# Substitutions in a minibinder against 5-formyltetrahydrofolate cyclo-ligase

The target is bacterial 5-formyltetrahydrofolate cyclo-ligase.

Target sequence: MSKRSIRAQFLAERKSCPVDICISLSAEIQQRFLRSKLFYYAECLALYSAIHNEVLTDTVSRRALEVGKTLVYPRIKDDVLEFVEVLSQADLAPGAFGVLEPQGDRLVPTEMLDLIVVPGVVFDQVGHRLGYGRGYYDRTLTVCRADCVKVGFAYDFQLTASLPSAEHDKALSVLMTESCTIDFTA

Starting binder: MRRELVYEFPDSRYDARVYKQDDGRMAARLRDKKTGRVLFLHFYKSYLSRDYAQDLINRFYNRLFKPDR

Predicted structure:
Amino acid sequence: MSKRSIRAQFLAERKSCPVDICISLSAEIQQRFLRSKLFYYAECLALYSAIHNEVLTDTVSRRALEVGKTLVYPRIKDDVLEFVEVLSQADLAPGAFGVLEPQGDRLVPTEMLDLIVVPGVVFDQVGHRLGYGRGYYDRTLTVCRADCVKVGFAYDFQLTASLPSAEHDKALSVLMTESCTIDFTA
Amino acid sequence: MRRELVYEFPDSRYDARVYKQDDGRMAARLRDKKTGRVLFLHFYKSYLSRDYAQDLINRFYNRLFKPDR
């Protein structure tokens, strides 16, 4: 099955999920992450701004600021993601594709990330993901430190057995769903 | 780290073992018999009934080890 066909199938399923259900499932996923040692030990944390029924990250964002972590969000620059530190949710404003992007110039090099939470449309049994097809996160993950923890947030229904992948695609370290955490590094 | 075995779920398709970890929370080791691949699932709950744990294991096995279409 092609990447395009798989993407369409899973996007349709996510779009059909009622918003109140997505909010409730997102709360479970975020609490799972907040209770983890991964969150506890991350000093520099990257989050995404959710669109189109993606798992929300707002609770993690607020808690990260509350406990004094360095919190960064991606912004598109010259076809790559750059990361910009935010000090509050008010530092985010609509940008490319209607996605909230950080305002300002507090750039943080990608090699400073201790942990990155990555969005996706579908995730497989080895920790590969399929996104929207632009490759932004695929390229970003190749330049992260080897010890940067790569965490996916997903609903249970976004899981599949296998995805087509390039030989050098970077796998996630961990995937968190409303039901459990899946550890790919063991 | 100390883990207490709570349940075993023998199955023709997989071996699954559910543990209580040293923090009191439940986790599972799920091994696919066909490929030998192992996944570790952490539930972040201090209790799962046997039936509920088996249902979760079956749902994750079906999603992650059986082909979609």
């Amino acid at each position: 099955m092609s990447k395009r066909s798989i993407r369409a199938q899973f996007l349709a399923e996510r779009k059909s999920c009622p918003v109140d259900i997505c909010i409730s499932l997102s709360a479970e996923i975020q609490q799972r992450f907040l209770r983890s040692k991964l969150f506890y030990y991350a000093e520099c944390l990257a989050l995404y701004s959710a669109i189109h029924n993606e798992v929300l990250t707002d609770t993690v964002s607020r808690r990260a600021l509350e406990v004094g972590k360095t919190l960064v969000y991606p912004r598109i620059k010259d076809d790559v993601l750059e990361f910009v530190e935010v000090l509050s949710q008010a530092d985010l404003a609509p940008g490319a594709f209607g996605v909230l992007e950080p305002q300002g110039d507090r750039l943080v090099p990608t090699e400073m990330l201790d942990l990155i939470v990555v969005p996706g449309v579908v995730f497989d049994q080895v920790g590969h993901r399929l996104g929207y097809g632009r490759g932004y996160y695929d390229r970003t993950l190749t330049v992260c430190r080897a010890d940067c923890v790569k965490v996916g947030f997903a609903y249970d229904f976004q899981l599949t057995a296998s995805l087509p992948s390039a030989e050098h695609d970077k796998a996630l370290s961990v995937l968190m769903t409303e039901s459990c955490t899946i550890d790919f590094t063991a | 780290m100390r883990r207490e075995l709570v349940y075993e779920f023998p199955d023709s398709r997989y071996d699954a073992r559910v543990y209580k970890q040293d923090d009191g929370r439940m986790a599972a080791r799920l091994r696919d018999k066909k490929t030998g691949r192992v996944l570790f699932l952490h539930f972040y709950k201090s209790y799962l009934s046997r039936d509920y744990a088996q249902d979760l294991i079956n749902r994750f096995y079906n999603r992650l080890f059986k082909p979609d279409r």

All structures and binding effects below are computed predictions, not measurements.

## Round 1: Y44I+F60N

In the starting binder, loop residue Y44 rests against the target's R32, while F60, on the helix, lies against target L159, S179, C180 and I182. Computationally, the double variant binds less well than the starting design, which remains the current lead.

No reliable bound structure emerges. A polar asparagine is plausibly a poor match for the largely nonpolar patch under position 60, but the change at 44 could also be responsible.

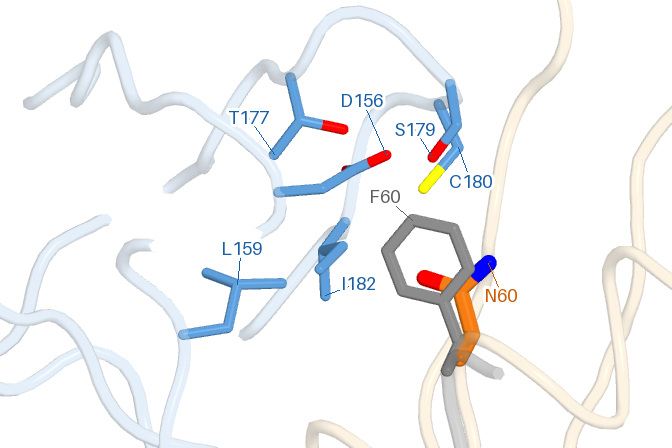
F60N near target L159, S179, C180 and I182, with the old side chain in gray, the new one in orange and target residues in blue. Each close-up shows one of several predicted models, with close polar atoms joined by dashes; some don't hold up in repeat predictions, and the text doesn't count them.

## Round 2: L41F+L56I

Binder L41, on strand 4, sits against target C180 and I182, and L56, on the helix, only grazes target S179. The pair boosts predicted affinity, and this variant becomes the current lead.

F41 covers the same residues as the leucine, and I56 lightly touches target S179 and C180. Binder Y44 picks up contacts with target M176 and E178 and a hydrogen bond to the backbone of T177, while binder R63 stops packing against target D156. Both substitutions keep hydrophobic character, so a small adjustment in fit seems likely, though this round cannot say which one helps.

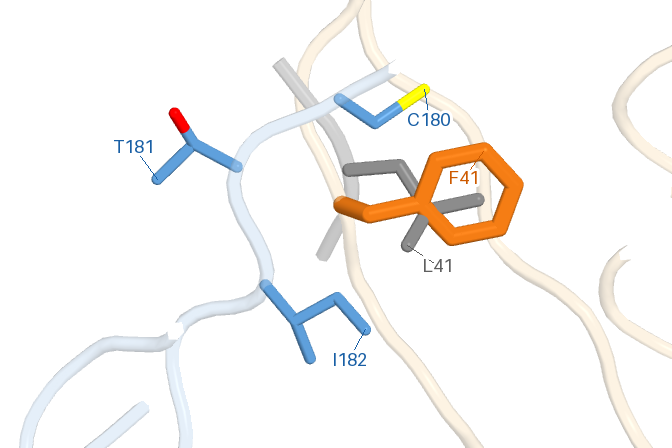
L41F beside target C180, T181 and I182.

## Round 3: H42L+Y44D

Binder H42 pairs with target T181 through a backbone hydrogen bond. Y44 is by now well connected, touching target R32, M176 and E178 through C180, and hydrogen bonding to T181 and the backbones of T177 and C180. Here the two substitutions raise predicted binding, and both are carried forward.

L42 keeps the backbone pairing. D44 gives up the tyrosine's network and forms salt bridges with target R32 and R35. Elsewhere, binder F60 trades contact with target I182 for D156. A carboxylate beside two helix arginines is an appealing explanation for the gain, but the leucine, which suits a strand well, may contribute too.

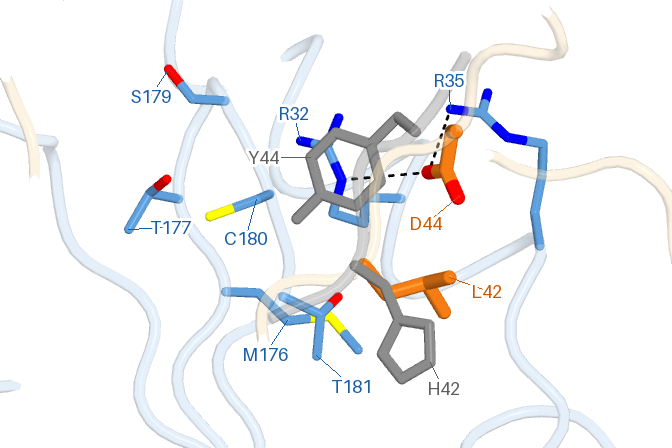
H42L+Y44D with target R32, R35, T181 and nearby residues.

## Round 4: R37Y+L64S

Binder R37, on strand 4, hydrogen bonds to target Q125 and lies along Q125 and V126. L64, on the helix, packs against target Q125 and L159 and bonds to Q125 through its backbone. Predicted affinity shows a steep decline from the current lead.

The model cannot place this variant with confidence. Both substitutions disturb the surroundings of target Q125, and serine is probably too small and polar to replace the leucine's packing.

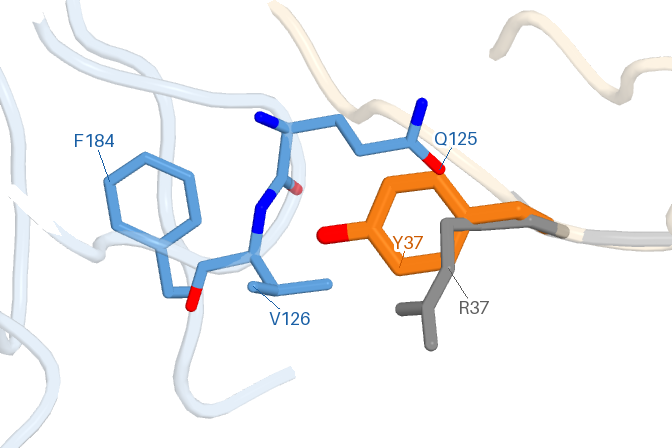
R37Y laid onto the earlier design's pose, near target Q125, V126 and F184.

## Round 5: F40H

Binder F40, on strand 4, makes a backbone-to-backbone hydrogen bond with target D183. With histidine in its place, the computed verdict is neutral, so the current lead keeps F40.

H40 preserves that bond and adds contact with target A186. Since the bond belongs to the main chain, the identity of the side chain may matter relatively little.

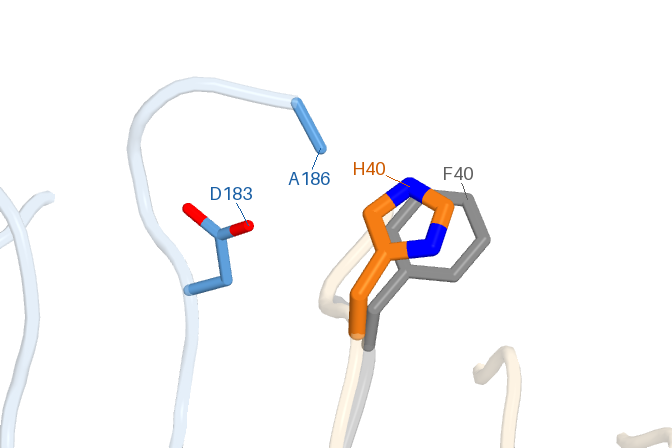
F40H next to target D183 and A186.

## Round 6: R37Y

This time the only change is to binder R37, with its hydrogen bond to target Q125 and its packing on Q125 and V126. In the calculation, the variant compares unfavorably with the current lead and is dropped.

Y37 still touches both residues and now bonds to the backbone of Q125. The contacts do not explain the loss well, although a rigid ring may fit awkwardly here. The decline is smaller than in round 4, suggesting that L64S adds damage of its own.

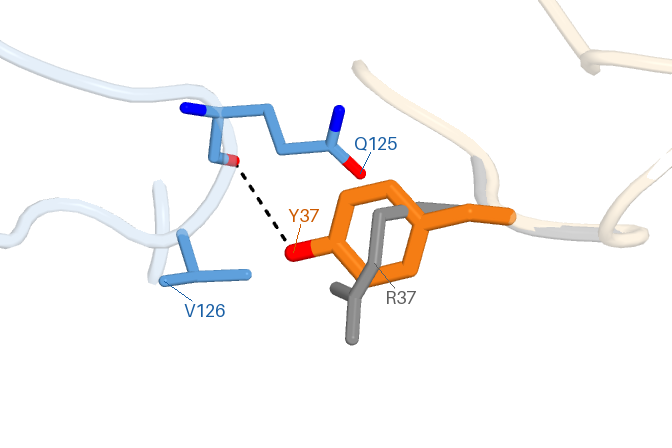
R37Y against target Q125 and V126.

## Round 7: F65I+K66L

Binder F65, at the end of the helix, leans on target Q125, and K66, in the following loop, just brushes target A161. These substitutions severely compromise predicted affinity.

I65 no longer packs on Q125 and only skims A161, while L66 finds no lasting partner. The binder's tail rearranges: P67 and D68 contact target A161, D68 bonds to Q125, and R69 loses both its packing on target F10 and its salt bridge with E13. The aromatic ring may help hold this tail in position, but the two changes are not separated.

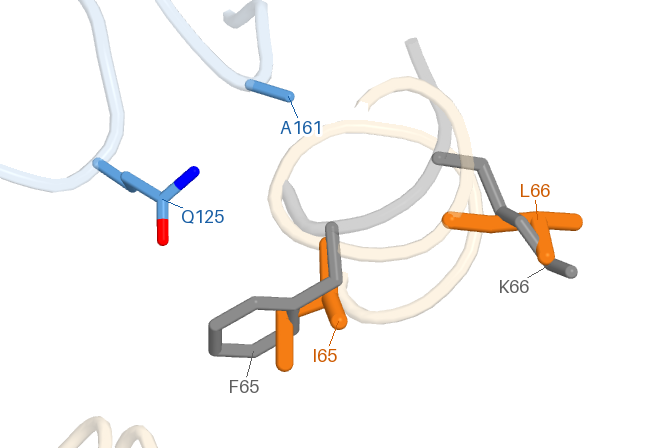
F65I+K66L near target Q125 and A161.

## Round 8: F40Y+F43T

Binder F40 supplies the backbone bond to target D183, and F43, in the loop just after strand 4, packs against target C180. Here the pair lowers predicted binding.

Y40 touches target A186 but loses the D183 bond, and T43 makes only glancing contact with target R32 and S179. Threonine probably cannot cover C180 as a phenyl ring does. Either substitution could be what loosens the strand pairing.

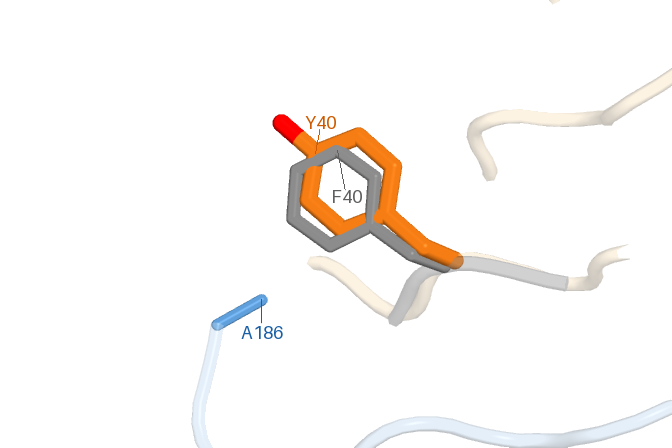
F40Y beside target A186.

## Round 9: R37V

Valine replaces binder R37, the arginine that bonds to target Q125 and packs on Q125 and V126. Predicted affinity shows no real departure from the current lead, which keeps the arginine.

V37 makes only faint contact with Q125, so the arginine's interactions appear dispensable. That also recasts round 6: the tyrosine's penalty more likely comes from its own bulk or shape than from the missing charge.

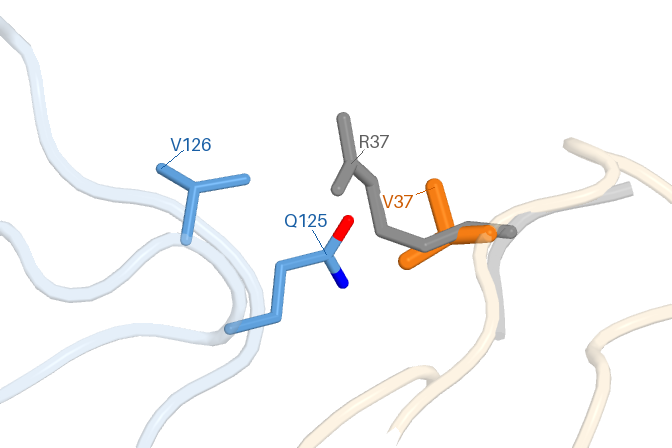
R37V near target Q125 and V126.

## Round 10: L39D+F40N

In the current lead, binder L39 on strand 4 contacts target Q125 and F184, and its neighbor F40 pairs with target D183. The computed verdict on replacing both is strongly unfavorable.

No trustworthy complex is obtained. Aspartate would put a charge against the F184 ring, and both aspartate and asparagine are poor strand formers, so the packing and the backbone pairing may suffer together.

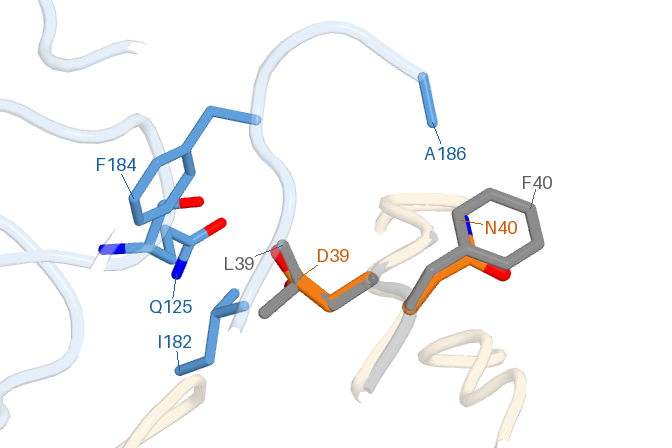
L39D+F40N laid onto the earlier design's pose, near target Q125, I182, F184 and A186.

## Round 11: F40M+F43L

The same two binder phenylalanines as in round 8 change: F40, paired with target D183, and F43, resting on target C180. Computationally, this variant binds less well than the current lead.

M40 loses the backbone bond and only brushes target T181 through D183, while L43 sits loosely near target R32, S179 and C180. Binder L42 gains packing on target T181, and F60 loses it on D156. Both variants lacking F43 also lack the D183 bond, hinting that this ring helps seat the whole strand.

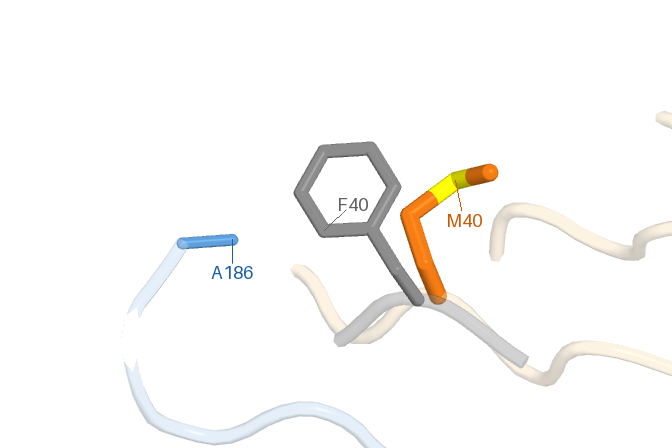
F40M with target A186.

## Round 12: R37Y+F65T

Binder R37 and F65 both lie against target Q125, and R37 also bonds to it and touches V126. Changing them together sharply compromises predicted affinity.

The variant has no dependable bound pose. It fares worse than R37Y alone, which points to an additional cost from F65T. As in round 7, a smaller, beta-branched residue at 65 accompanies a large loss, consistent with a preference for the ring there.

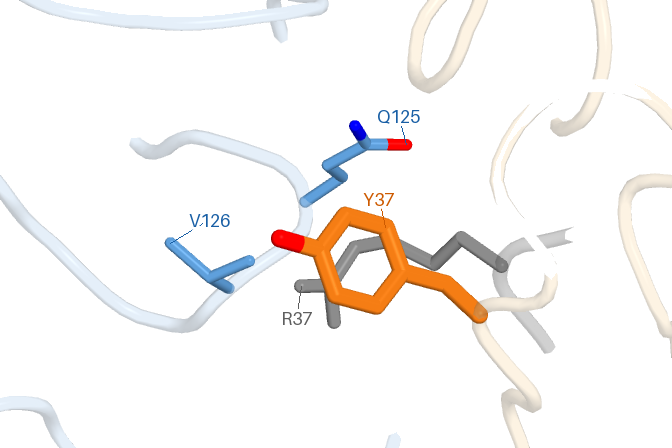
R37Y near target Q125 and V126.

## Round 13: F40H+R63K

Both binder residues make backbone-to-backbone hydrogen bonds, F40 with target D183 and the helix residue R63 with target A161. Here the pair keeps predicted binding steady, and the current lead stays unchanged.

Both bonds survive. H40 again touches target A186, and K63 packs against target D156 and L159. Lysine retains a long chain and a positive charge near the acidic D156, which probably makes it an easy exchange.

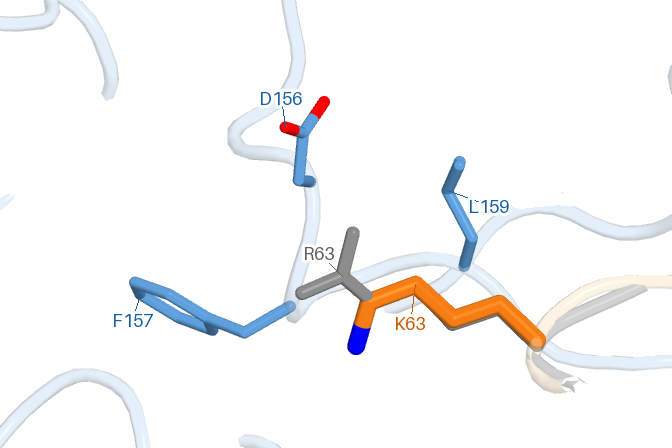
R63K beside target D156, F157 and L159.

## Round 14: L39R

Binder L39, which packs against target Q125 and F184, now changes on its own. Predicted affinity falls far below that of the current lead.

The model finds no convincing docked arrangement. This single substitution shows that position 39 is sensitive. Together with round 10, it suggests that the site wants a nonpolar side chain and accepts neither sign of charge.

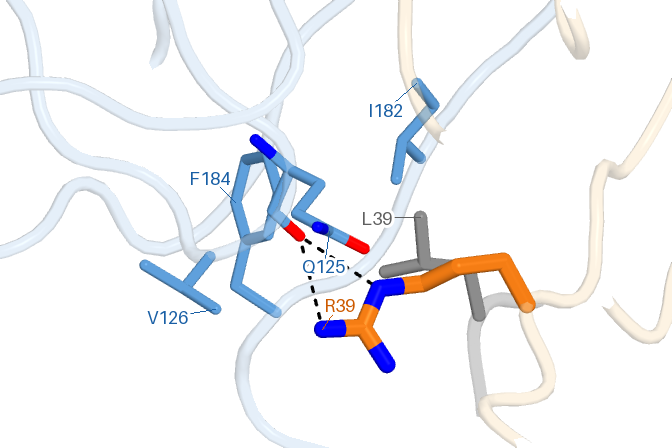
L39R near target Q125, V126, I182 and F184.

## Round 15: F40M

Methionine alone replaces binder F40, the backbone partner of target D183. The computed verdict is neutral, and the substitution is not kept.

M40 holds the D183 bond. Binder L42 gains packing on target T181, while R37 loses packing on target Q125. Because F40M is tolerated by itself, the decline in round 11 most likely comes from F43L, alone or in combination with it.

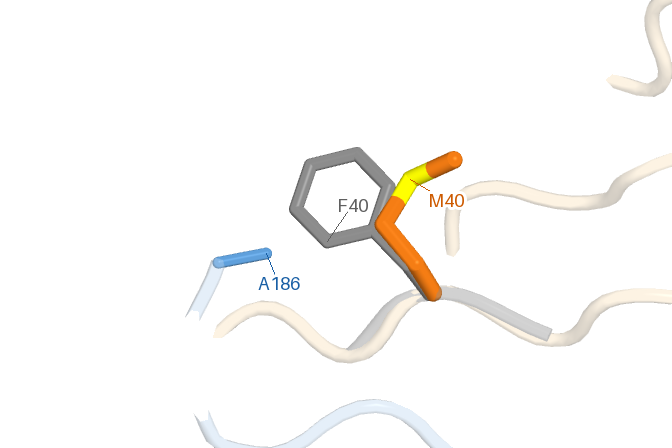
F40M next to target A186.

## Round 16: F41L

Binder F41, which covers target C180 and I182, returns to the original leucine. Computationally, this variant compares favorably with the current lead and takes its place.

L41 touches the same two residues. Around it, binder L42 packs on target T181, F43 makes a backbone hydrogen bond to target R32, and I56 settles against target S179. D44 loses its contact and salt bridge with target R35, so that bridge seems unnecessary.

The smaller side chain may let its neighbors sit closer. The result also hints that L56I drives the gain in round 2, although positions 42 and 44 have changed since then.

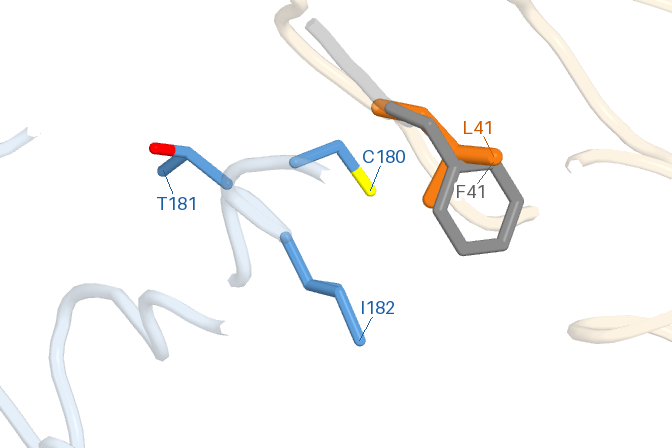
F41L against target C180, T181 and I182.

## Round 17: F60I

Binder F60 spreads across target D156, L159, S179, C180 and I182. The substitution boosts predicted affinity and is carried forward.

I60 packs only against C180. Binder D44 gains packing on target R32, and R63 exchanges its backbone bond with target A161 for a hydrogen bond to the backbone of L159. Lost contacts at 60 do not explain an improvement, but a more compact residue may let the helix settle better. Unlike the asparagine in round 1, isoleucine keeps the position hydrophobic.

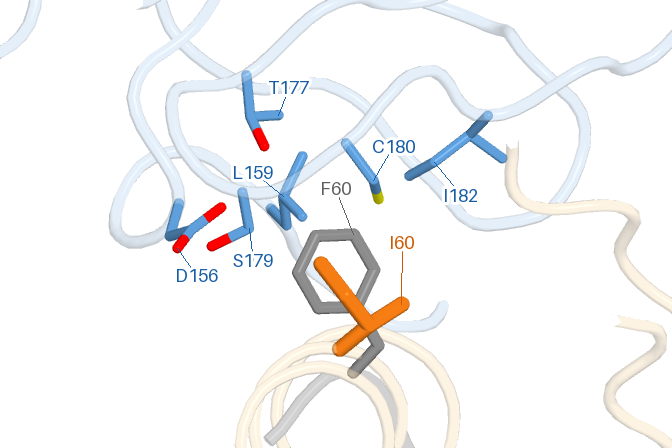
F60I with target D156, L159, S179, C180 and I182.

## What this target wants from a binder

The best design overall is the round 17 variant, H42L+Y44D+L56I+F60I relative to the start. It is predicted to bind far better than the starting binder, with a confidently modelled interface.

Final binder: MRRELVYEFPDSRYDARVYKQDDGRMAARLRDKKTGRVLFLLFDKSYLSRDYAQDIINRIYNRLFKPDR

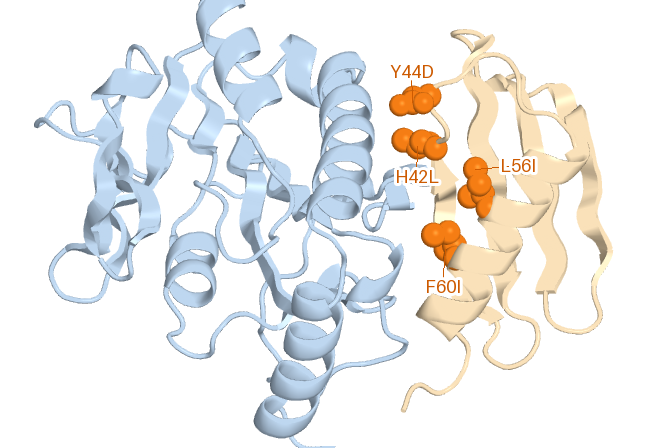
The final complex, with the target in pale blue, the binder in pale orange and side chains that differ from the start as orange spheres.

The predictions favor a binder strand that pairs with the target's strand, through backbone bonds from binder 40 to D183 and from binder 42 to T181. Position 40 accepts phenylalanine, histidine or methionine. Hydrophobic side chains should cover target C180 and I182, with leucine preferred to phenylalanine at binder 41, isoleucine preferred to phenylalanine at 60, and the ring retained at 43.

Around that center, the models favor aspartate at binder 44 facing target R32, leucine at 42 and isoleucine at 56, although none of these is tested alone. Arginine or lysine works at 63 near target D156 and L159. Binder L64 and F65 are best kept against target Q125, again on evidence from paired substitutions.

The predictions argue against a charge at binder 39, tyrosine at 37 (where arginine and valine both serve), and smaller replacements at 43, 64 and 65. Extra bulk is no guarantee of better predicted binding: over the C180 patch, a compact hydrophobic residue can outperform a ring that touches more of the target.